# Changing a minibinder against a winged helix-turn-helix protein

The target is a winged helix-turn-helix domain-containing protein from Burkholderiales.

Target sequence: MATITKKAAILAALHKRSLNRFEAERIGDHCLHSTISELRNDGHSITSSWETVPNRFDGETRVKRYFLLRGAR

Starting binder: MSLIEQFLKKYGLENLYEIKRKYGDNGSQKAEDLAIEFVKEKAKEEGISEDSEEYTEMLTDLTTDIIYILNPGIDPDDPDDEEYEFVKKNQ

Structure prediction before any mutation:
């Protein structure tokens, strides 16, 4: 059977909550930006915002968080 | 009463703005955390499975409304092309 694609897995996950690249890596997608671009090309409404994630040693890292939205508002 | 109206009745619009102010860049994610908790509670009360289409619609509808409230002027169709170039240049 066909293996679920990273695009399909990320889309399914975005229906449950927003994602940043670290969360996408846990799903198996190591290039979230590219996957989001593909989803936008498919017509999905996805917005982003910067967020800050604490790192283990030195403070904070800025990453993009992507939100799946329902249609135009 | 719509889901967003129920959510706002419980948490308050001023609480959403205070979350954005308090958490800065993390404000939208923190508001989403509240939305997820709210939808989980409603789904549990109504016997709606988290794997159902109904649950997904509740959550994405609520999240959409919250994002627009916290980020007036956001354009969900605006591409993040500059994000890609920004990351490349700052690597």
């Amino acid at each position: 059977m066909a293996t679920i694609t990273k695009k399909a897995a990320i889309l399914a996950a975005l229906h449950k909550r927003s994602l940043n690249r670290f969360e996408a890596e846990r799903i198996g997608d190591h290039c979230l930006h590219s996957t989001i671009s593909e989803l936008r090309n498919d017509g999905h409404s996805i917005t982003s915002s910067w967020e800050t994630v604490p790192n283990r040693f030195d403070g904070e890292t800025r990453v993009k968080r992507y939100f799946l939205l329902r249609g135009a508002r | 009463m719509s889901l967003i109206e129920q959510f706002l009745k419980k948490y308050g619009l001023e609480n959403l703005y205070e979350i954005k102010r308090k958490y800065g860049d993390n404000g939208s994610q923190k508001a989403e955390d509240l939305a997820i908790e709210f939808v989980k509670e409603k789904a549990k009360e109504e016997g709606i499975s988290e794997d159902s289409e109904e649950y997904t619609e509740m959550l994405t509808d609520l999240t959409t409304d919250i994002i627009y409230i916290l980020n007036p002027g956001i354009d969900p169709d605006d591409p993040d092309d500059e994000e890609y170039e920004f990351v490349k240049k700052n690597q």

All structures and outcomes here are computed predictions, untested by experiment.

## Step 1: I36F and E83I

Problem: Is the I36F, E83I variant going to bind the target worse in the model?

Solution: Yes, far worse by prediction. I36, in binder helix 3, rests against target R17, while E83 in helix 5 only grazes target H33 and K64. The variant cannot be placed reliably, so neither change can be singled out. The starting design remains the running best.

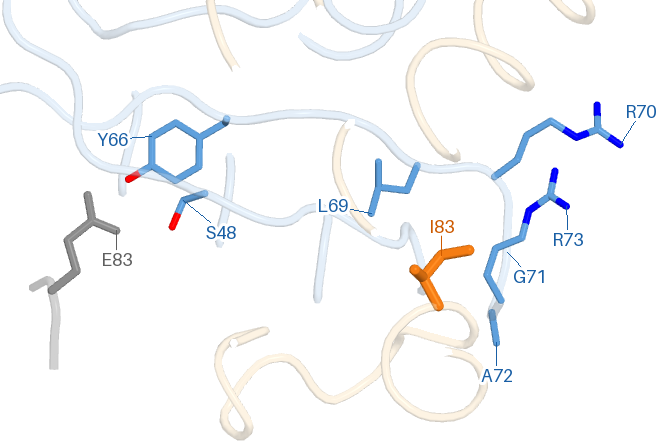
E83I overlaid on the earlier pose, with the old side chain gray, the new one orange and target residues, including S48, Y66 and L69, blue. Dashes in these pictures mark polar contacts in a single prediction; the text follows the consensus of the predictions, so the two can differ.

## Step 2: S28P

Problem: Does S28P give the target a stronger predicted partner than the running best?

Solution: No, an equivalent one. Serine and proline both lie against target F67 from binder helix 3, suggesting that the hydroxyl is dispensable. Contacts with target R73 and S48 disappear elsewhere at no evident cost. The change is set aside.

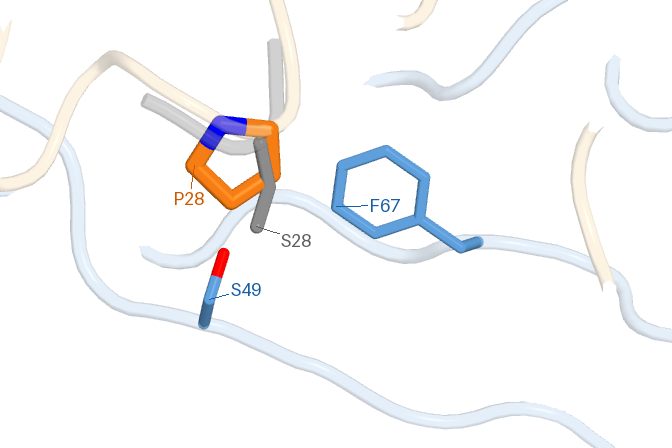
S28P beside target S49 and F67.

## Step 3: Y84E

Problem: Would you expect Y84E to loosen this binder's hold on the target?

Solution: No, the predicted hold is about unchanged. Y84, in binder helix 5, has no lasting target contact. Glutamate reaches target W50 and K64, and binder D81 pairs with that lysine, while a hydrogen bond to target S48 goes. The added contacts bring no net gain, and tyrosine stays.

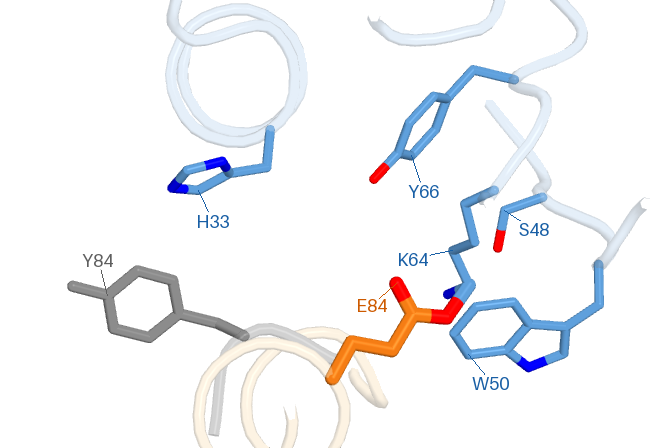
Y84E with target H33, S48, W50, K64 and Y66.

## Step 4: D25K

Problem: Is the D25K variant predicted to bind the target worse?

Solution: Yes, far worse. D25, in a binder loop, forms a salt bridge with target R62. With lysine, no dependable binding arrangement emerges, plausibly because two positive charges now face each other. Aspartate stays.

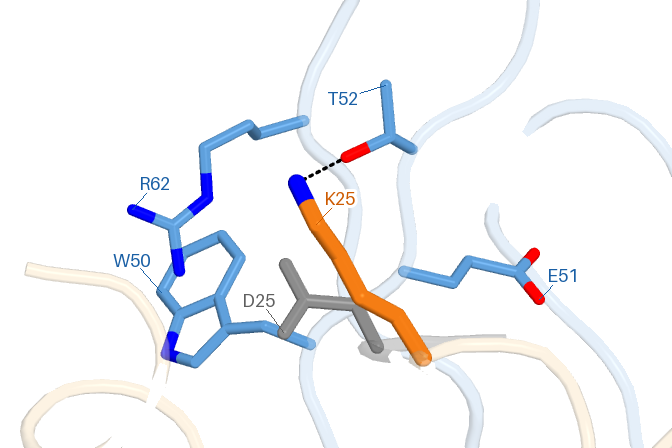
D25K with target W50, E51, T52 and R62.

## Step 5: D61Y

Problem: Could you check whether D61Y gives the target a stronger modelled partner?

Solution: No, a much weaker one is predicted. D61, in binder helix 4, lies against target R70 and pairs with its charge. Tyrosine leaves the placement uncertain; lost charge, added bulk or both may be responsible. The change is dropped.

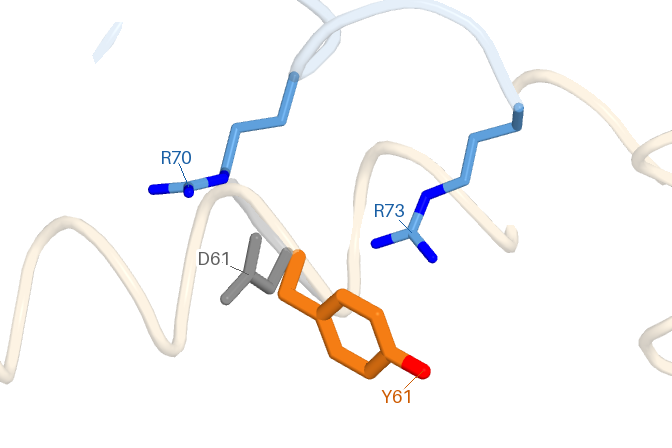
D61Y overlaid on the earlier pose, with target R70 and R73.

## Step 6: I74P

Problem: Would you expect I74P to loosen the binder's hold?

Solution: Yes, the modelled hold loosens greatly. I74, in the binder loop after helix 4, sits against T47 on a target strand. Proline loses that contact, the binder shifts, and the hydrogen bond to target S48 passes from binder D80 to D78. Proline may be too short or too restrictive here, and isoleucine stays.

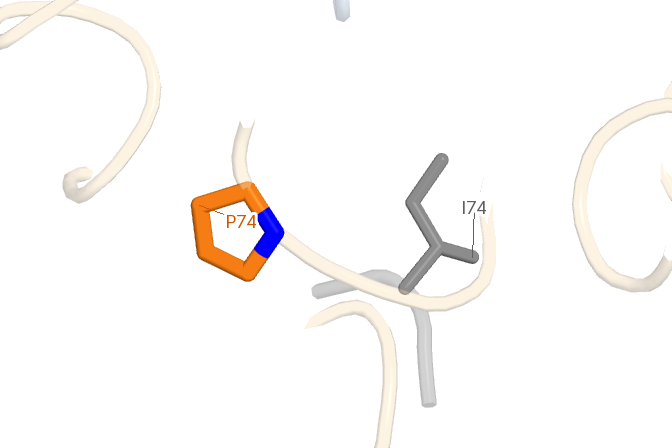
I74P with the old binder overlaid on the new pose and no target residue close enough to draw.

## Step 7: N15L

Problem: Is the N15L variant going to bind worse in the model?

Solution: No, it is predicted to bind better. Neither residue, in binder helix 2, steadily touches the target. Elsewhere, binder D25 and D61 gain hydrogen bonds to target T52 and R70, and binder T64 replaces D61 in nestling against that arginine. Contacts with target H15 and S48 are lost. The benefit seems indirect, and its cause is unclear. N15L joins the running best.

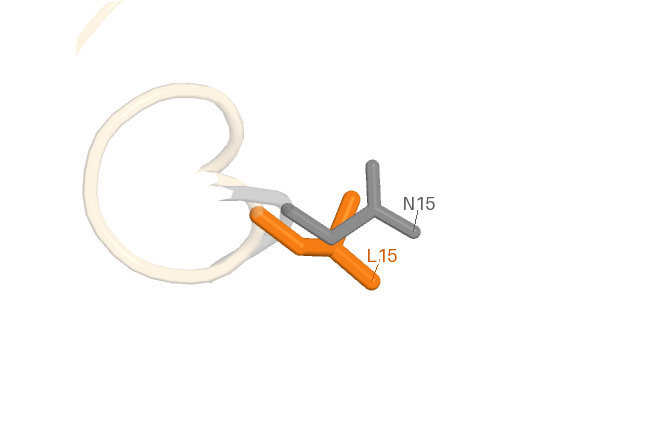
N15L, with no target residue near enough to show.

## Step 8: N26E and D51Y

Problem: Do N26E and D51Y give the target a stronger predicted partner?

Solution: No, a far weaker one. N26, in binder helix 3, hydrogen-bonds to the backbone of target T52, and binder loop residue D51 brushes target K16. The variant has no trustworthy pose. Losing asparagine's hydrogen-bond donor could matter, but the changes are not separated. Neither is kept.

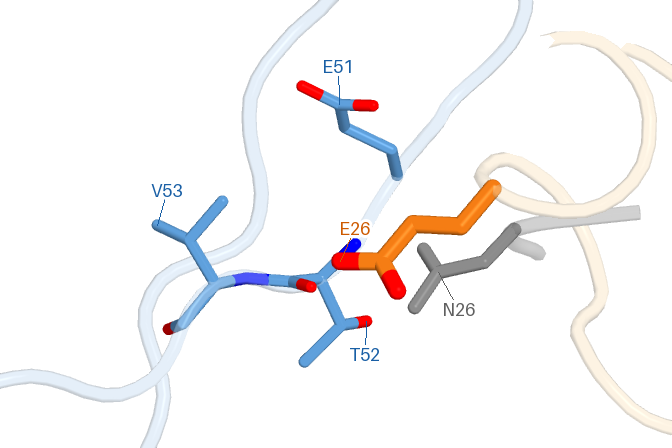
N26E overlaid on the earlier pose, with target E51, T52 and V53.

## Step 9: T56S and T64W

Problem: Would you expect T56S with T64W to loosen the hold?

Solution: Yes, the predicted hold loosens sharply. In binder helix 4, T56 meets target H15, while T64 fits against target L69 and R70 and hydrogen-bonds to the latter's backbone. The model cannot settle the variant on the target. Tryptophan's bulk is a suspect, though this pair cannot prove it. Both changes are dropped.

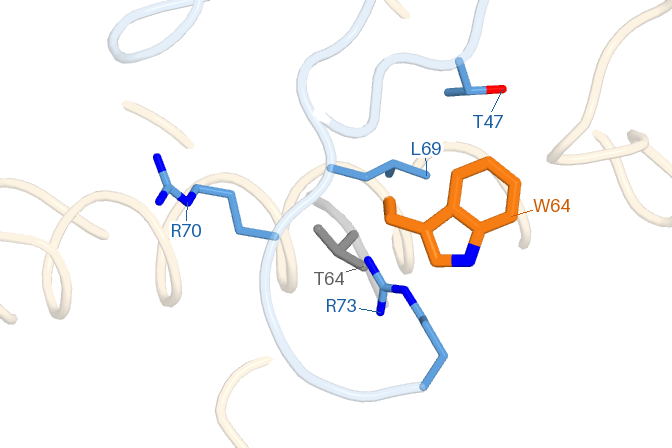
T64W with target T47, L69, R70 and R73.

## Step 10: D80S, D81A, F86E and K88L

Problem: Is the variant with D80S, D81A, F86E and K88L predicted to bind worse?

Solution: Yes, worse. Binder loop positions 80 and 81 lose their faint contact with target K64, as position 88 does with target E60. In binder helix 5, position 86 trades packing against target R62 for a salt bridge to target K64. The binder shifts, and its E82 hydrogen-bonds to target S48. No single change can be blamed, and none is kept.

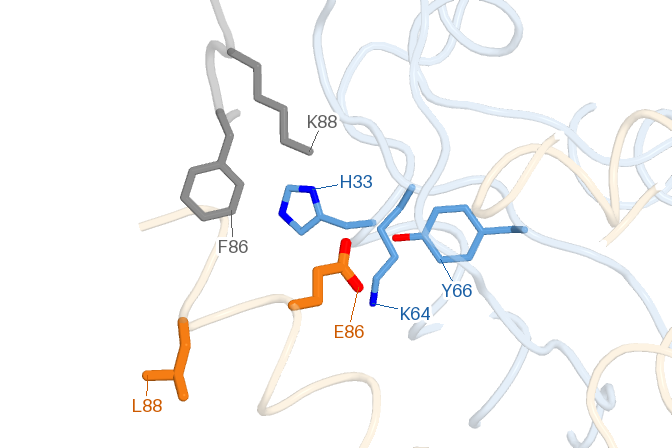
F86E and K88L with target H33, K64 and Y66, the old binder overlaid on the new pose.

## Step 11: Q6M, S28P, T56A and L59F

Problem: Could you check whether Q6M, S28P, T56A and L59F make a stronger modelled partner?

Solution: Yes, a stronger partner is predicted. In binder helix 4, L59 meets only target K16, whereas phenylalanine spans target H15, K16 and R17. Binder positions 28 and 56 still touch target F67 and H15 respectively, and position 6 in helix 1 has no steady contact. Binder D25 loses contact with target E51 and T52. The broad ring is a plausible contributor, but this step does not isolate it. All four join the running best.

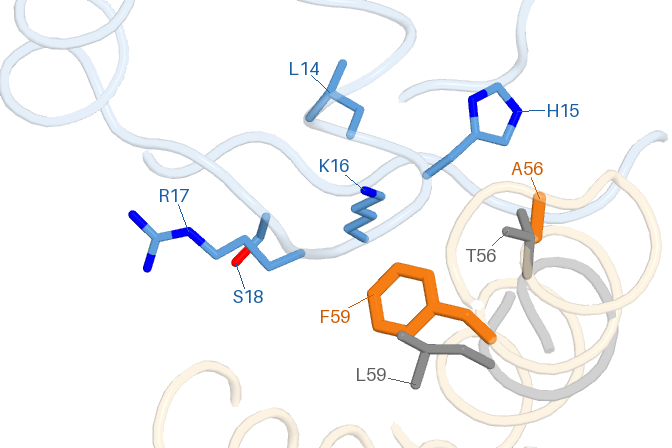
L59F and T56A beside target L14 through S18.

## Step 12: D61Q

Problem: Would you expect D61Q to loosen the binder's hold?

Solution: Yes, the computed hold loosens. Glutamine still touches target R70, but the salt bridge and the hydrogen bond from the binder backbone are gone. Binder P76 also leaves target L69. Since both neutral replacements fare worse, the negative charge probably matters. Aspartate stays.

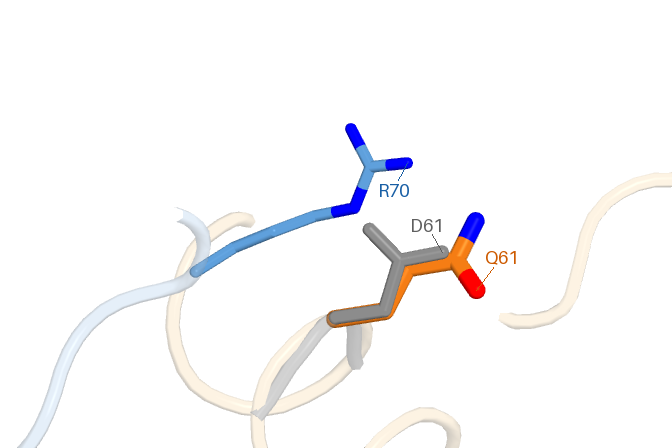
D61Q beside target R70.

## Step 13: K22R and F86E

Problem: Is the K22R, F86E variant going to bind worse in the model?

Solution: No, it is predicted to bind about equally. Position 22, in binder helix 2, makes no stable target contact either way. Binder F86 has none in this running best, and glutamate only skims target R62. Both look peripheral, and neither change is adopted.

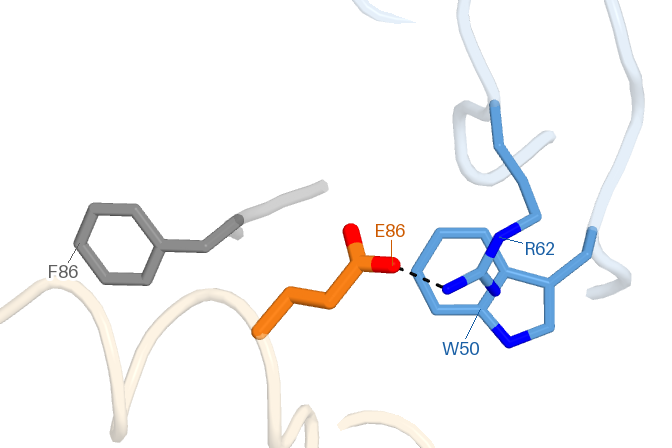
F86E with target W50 and R62, the old binder overlaid on the new pose.

## Step 14: K30I

Problem: Does K30I give the target a stronger predicted partner than the running best?

Solution: No, an equivalent one. Although binder helix 3 lines the interface, neither lysine nor isoleucine at this position steadily engages the target, which may explain the indifference. Lysine stays.

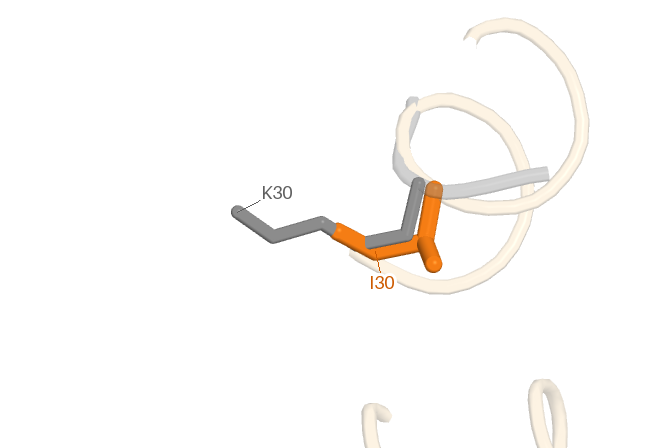
K30I, with no target residue within drawing range.

## Step 15: T64W

Problem: Would you expect T64W alone to loosen the hold?

Solution: Yes, the predicted hold loosens greatly. Tryptophan still meets target L69 but loses threonine's packing and hydrogen bond with target R70. Binder D61 loses its backbone hydrogen bond to that arginine too. The large ring seems to disrupt a close fit, and could be enough to explain step 9. Threonine stays.

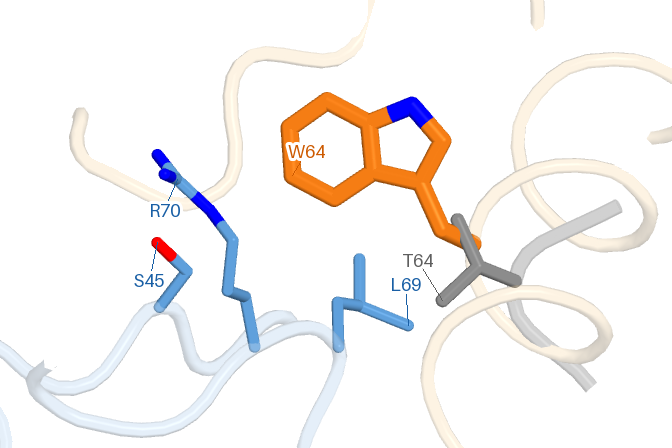
T64W with target S45, L69 and R70.

## Step 16: Q29G and D78P

Problem: Is the Q29G, D78P variant predicted to bind the target worse?

Solution: No, better. In binder helix 3, Q29 leans on target R65, whereas glycine only grazes target R65 and F67. In the binder loop, D78 scarcely reaches target R40, but proline settles against target R40 and T47. Binder D75 and D80 gain hydrogen bonds to target T47 and S37, while binder P76 leaves target L69. Proline may steady the loop, though the credit belongs to the pair. Both join the running best.

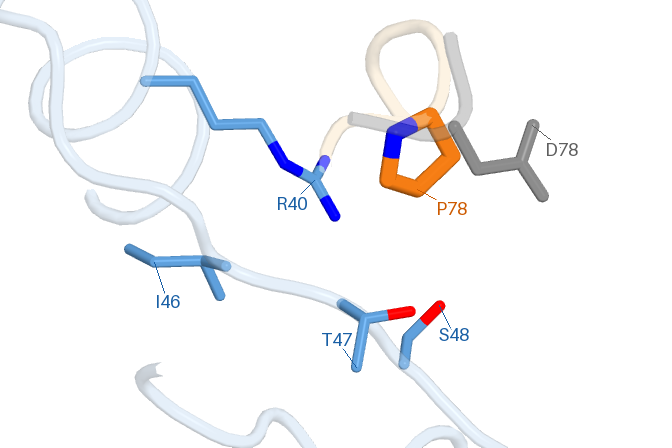
D78P with target R40, I46, T47 and S48.

## Step 17: F59L

Problem: Could you check whether F59L gives the target a stronger modelled partner?

Solution: No, a weaker one is predicted. Restoring leucine keeps the contact with target K16 but gives up target H15 and R17. Binder P78 also parts from target T47. This isolated reversal supports a role for the ring's wider coverage in step 11. Phenylalanine stays.

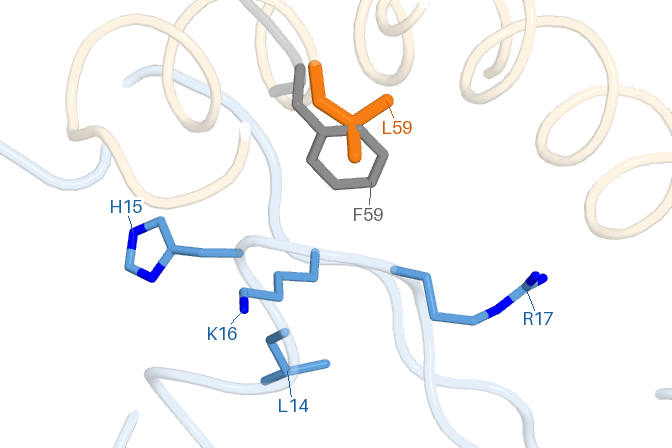
F59L beside target L14, H15, K16 and R17.

## Step 18: T63Y

Problem: Would you expect T63Y to loosen the binder's hold?

Solution: Yes, the modelled hold loosens severely. T63, in binder helix 4, lightly touches target L68. Tyrosine finds no steady partner, and the binder moves, shedding contacts with target F67, R40 and S37. There may be too little room for a ring. The change is dropped.

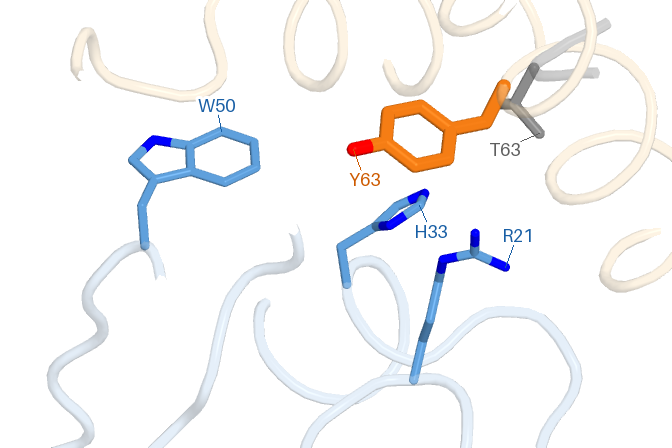
T63Y with target R21, H33 and W50, the old binder overlaid on the new pose.

## Step 19: T64S and D75T

Problem: Is the T64S, D75T variant going to bind worse in the model?

Solution: Yes, worse by prediction. Serine preserves the contacts with target L69 and R70, and binder loop position 75 keeps its backbone hydrogen bond to target T47. Nearby, binder D77 gains polar contacts with target R40, I46 and S48, while binder P78 and D80 lose their partners. That rearrangement may be costly, but the contacts do not reveal which change is responsible. Neither is kept.

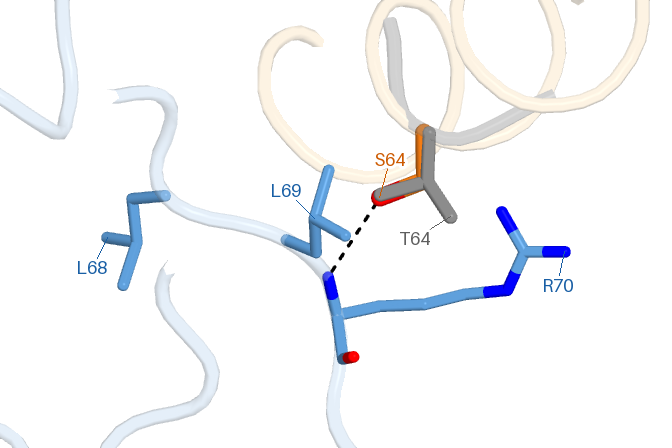
T64S with target L68, L69 and R70.

## What this target wants from a binder

The overall best comes from step 16 and carries Q6M, N15L, S28P, Q29G, T56A, L59F and D78P. It is predicted to bind far better than the starting design, with a confidently modelled interface.

Final binder: MSLIEMFLKKYGLELLYEIKRKYGDNGPGKAEDLAIEFVKEKAKEEGISEDSEEYAEMFTDLTTDIIYILNPGIDPDPPDDEEYEFVKKNQ

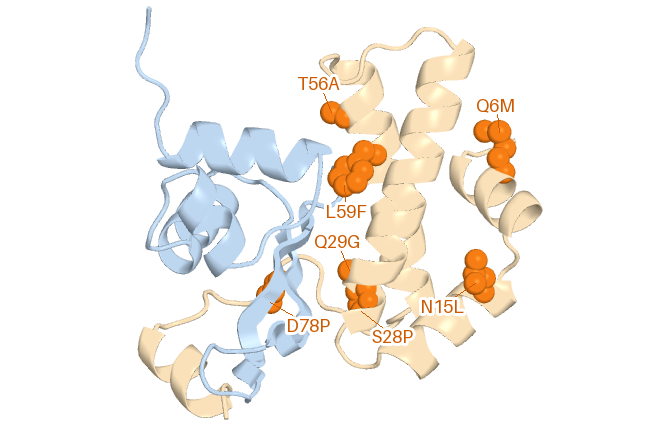
The final complex, with the target pale blue, the binder pale orange and side chains that differ from the start as orange spheres.

The predictions favor acidic side chains opposite the target's arginines, especially binder D25 facing target R62 and binder D61 facing target R70. They also favor an aromatic ring at binder position 59 across target H15 to R17, compact threonines at binder positions 63 and 64, and isoleucine at 74 against target T47.

In the final model, binder helix 3 adds hydrogen bonds from N26 and E32 to target T52 and S18, and nonpolar contacts from P28 and I36 to target F67 and R17. Binder P78, against target R40 and T47, is favored together with binder G29. Binder L15 helps without any steady target contact.

The predictions argue against reversing the charge at binder position 25, neutralizing 61, putting large rings at 63 or 64, or placing proline at 74. Extra contacts from binder helix 5 bring no predicted gain in the variants tried.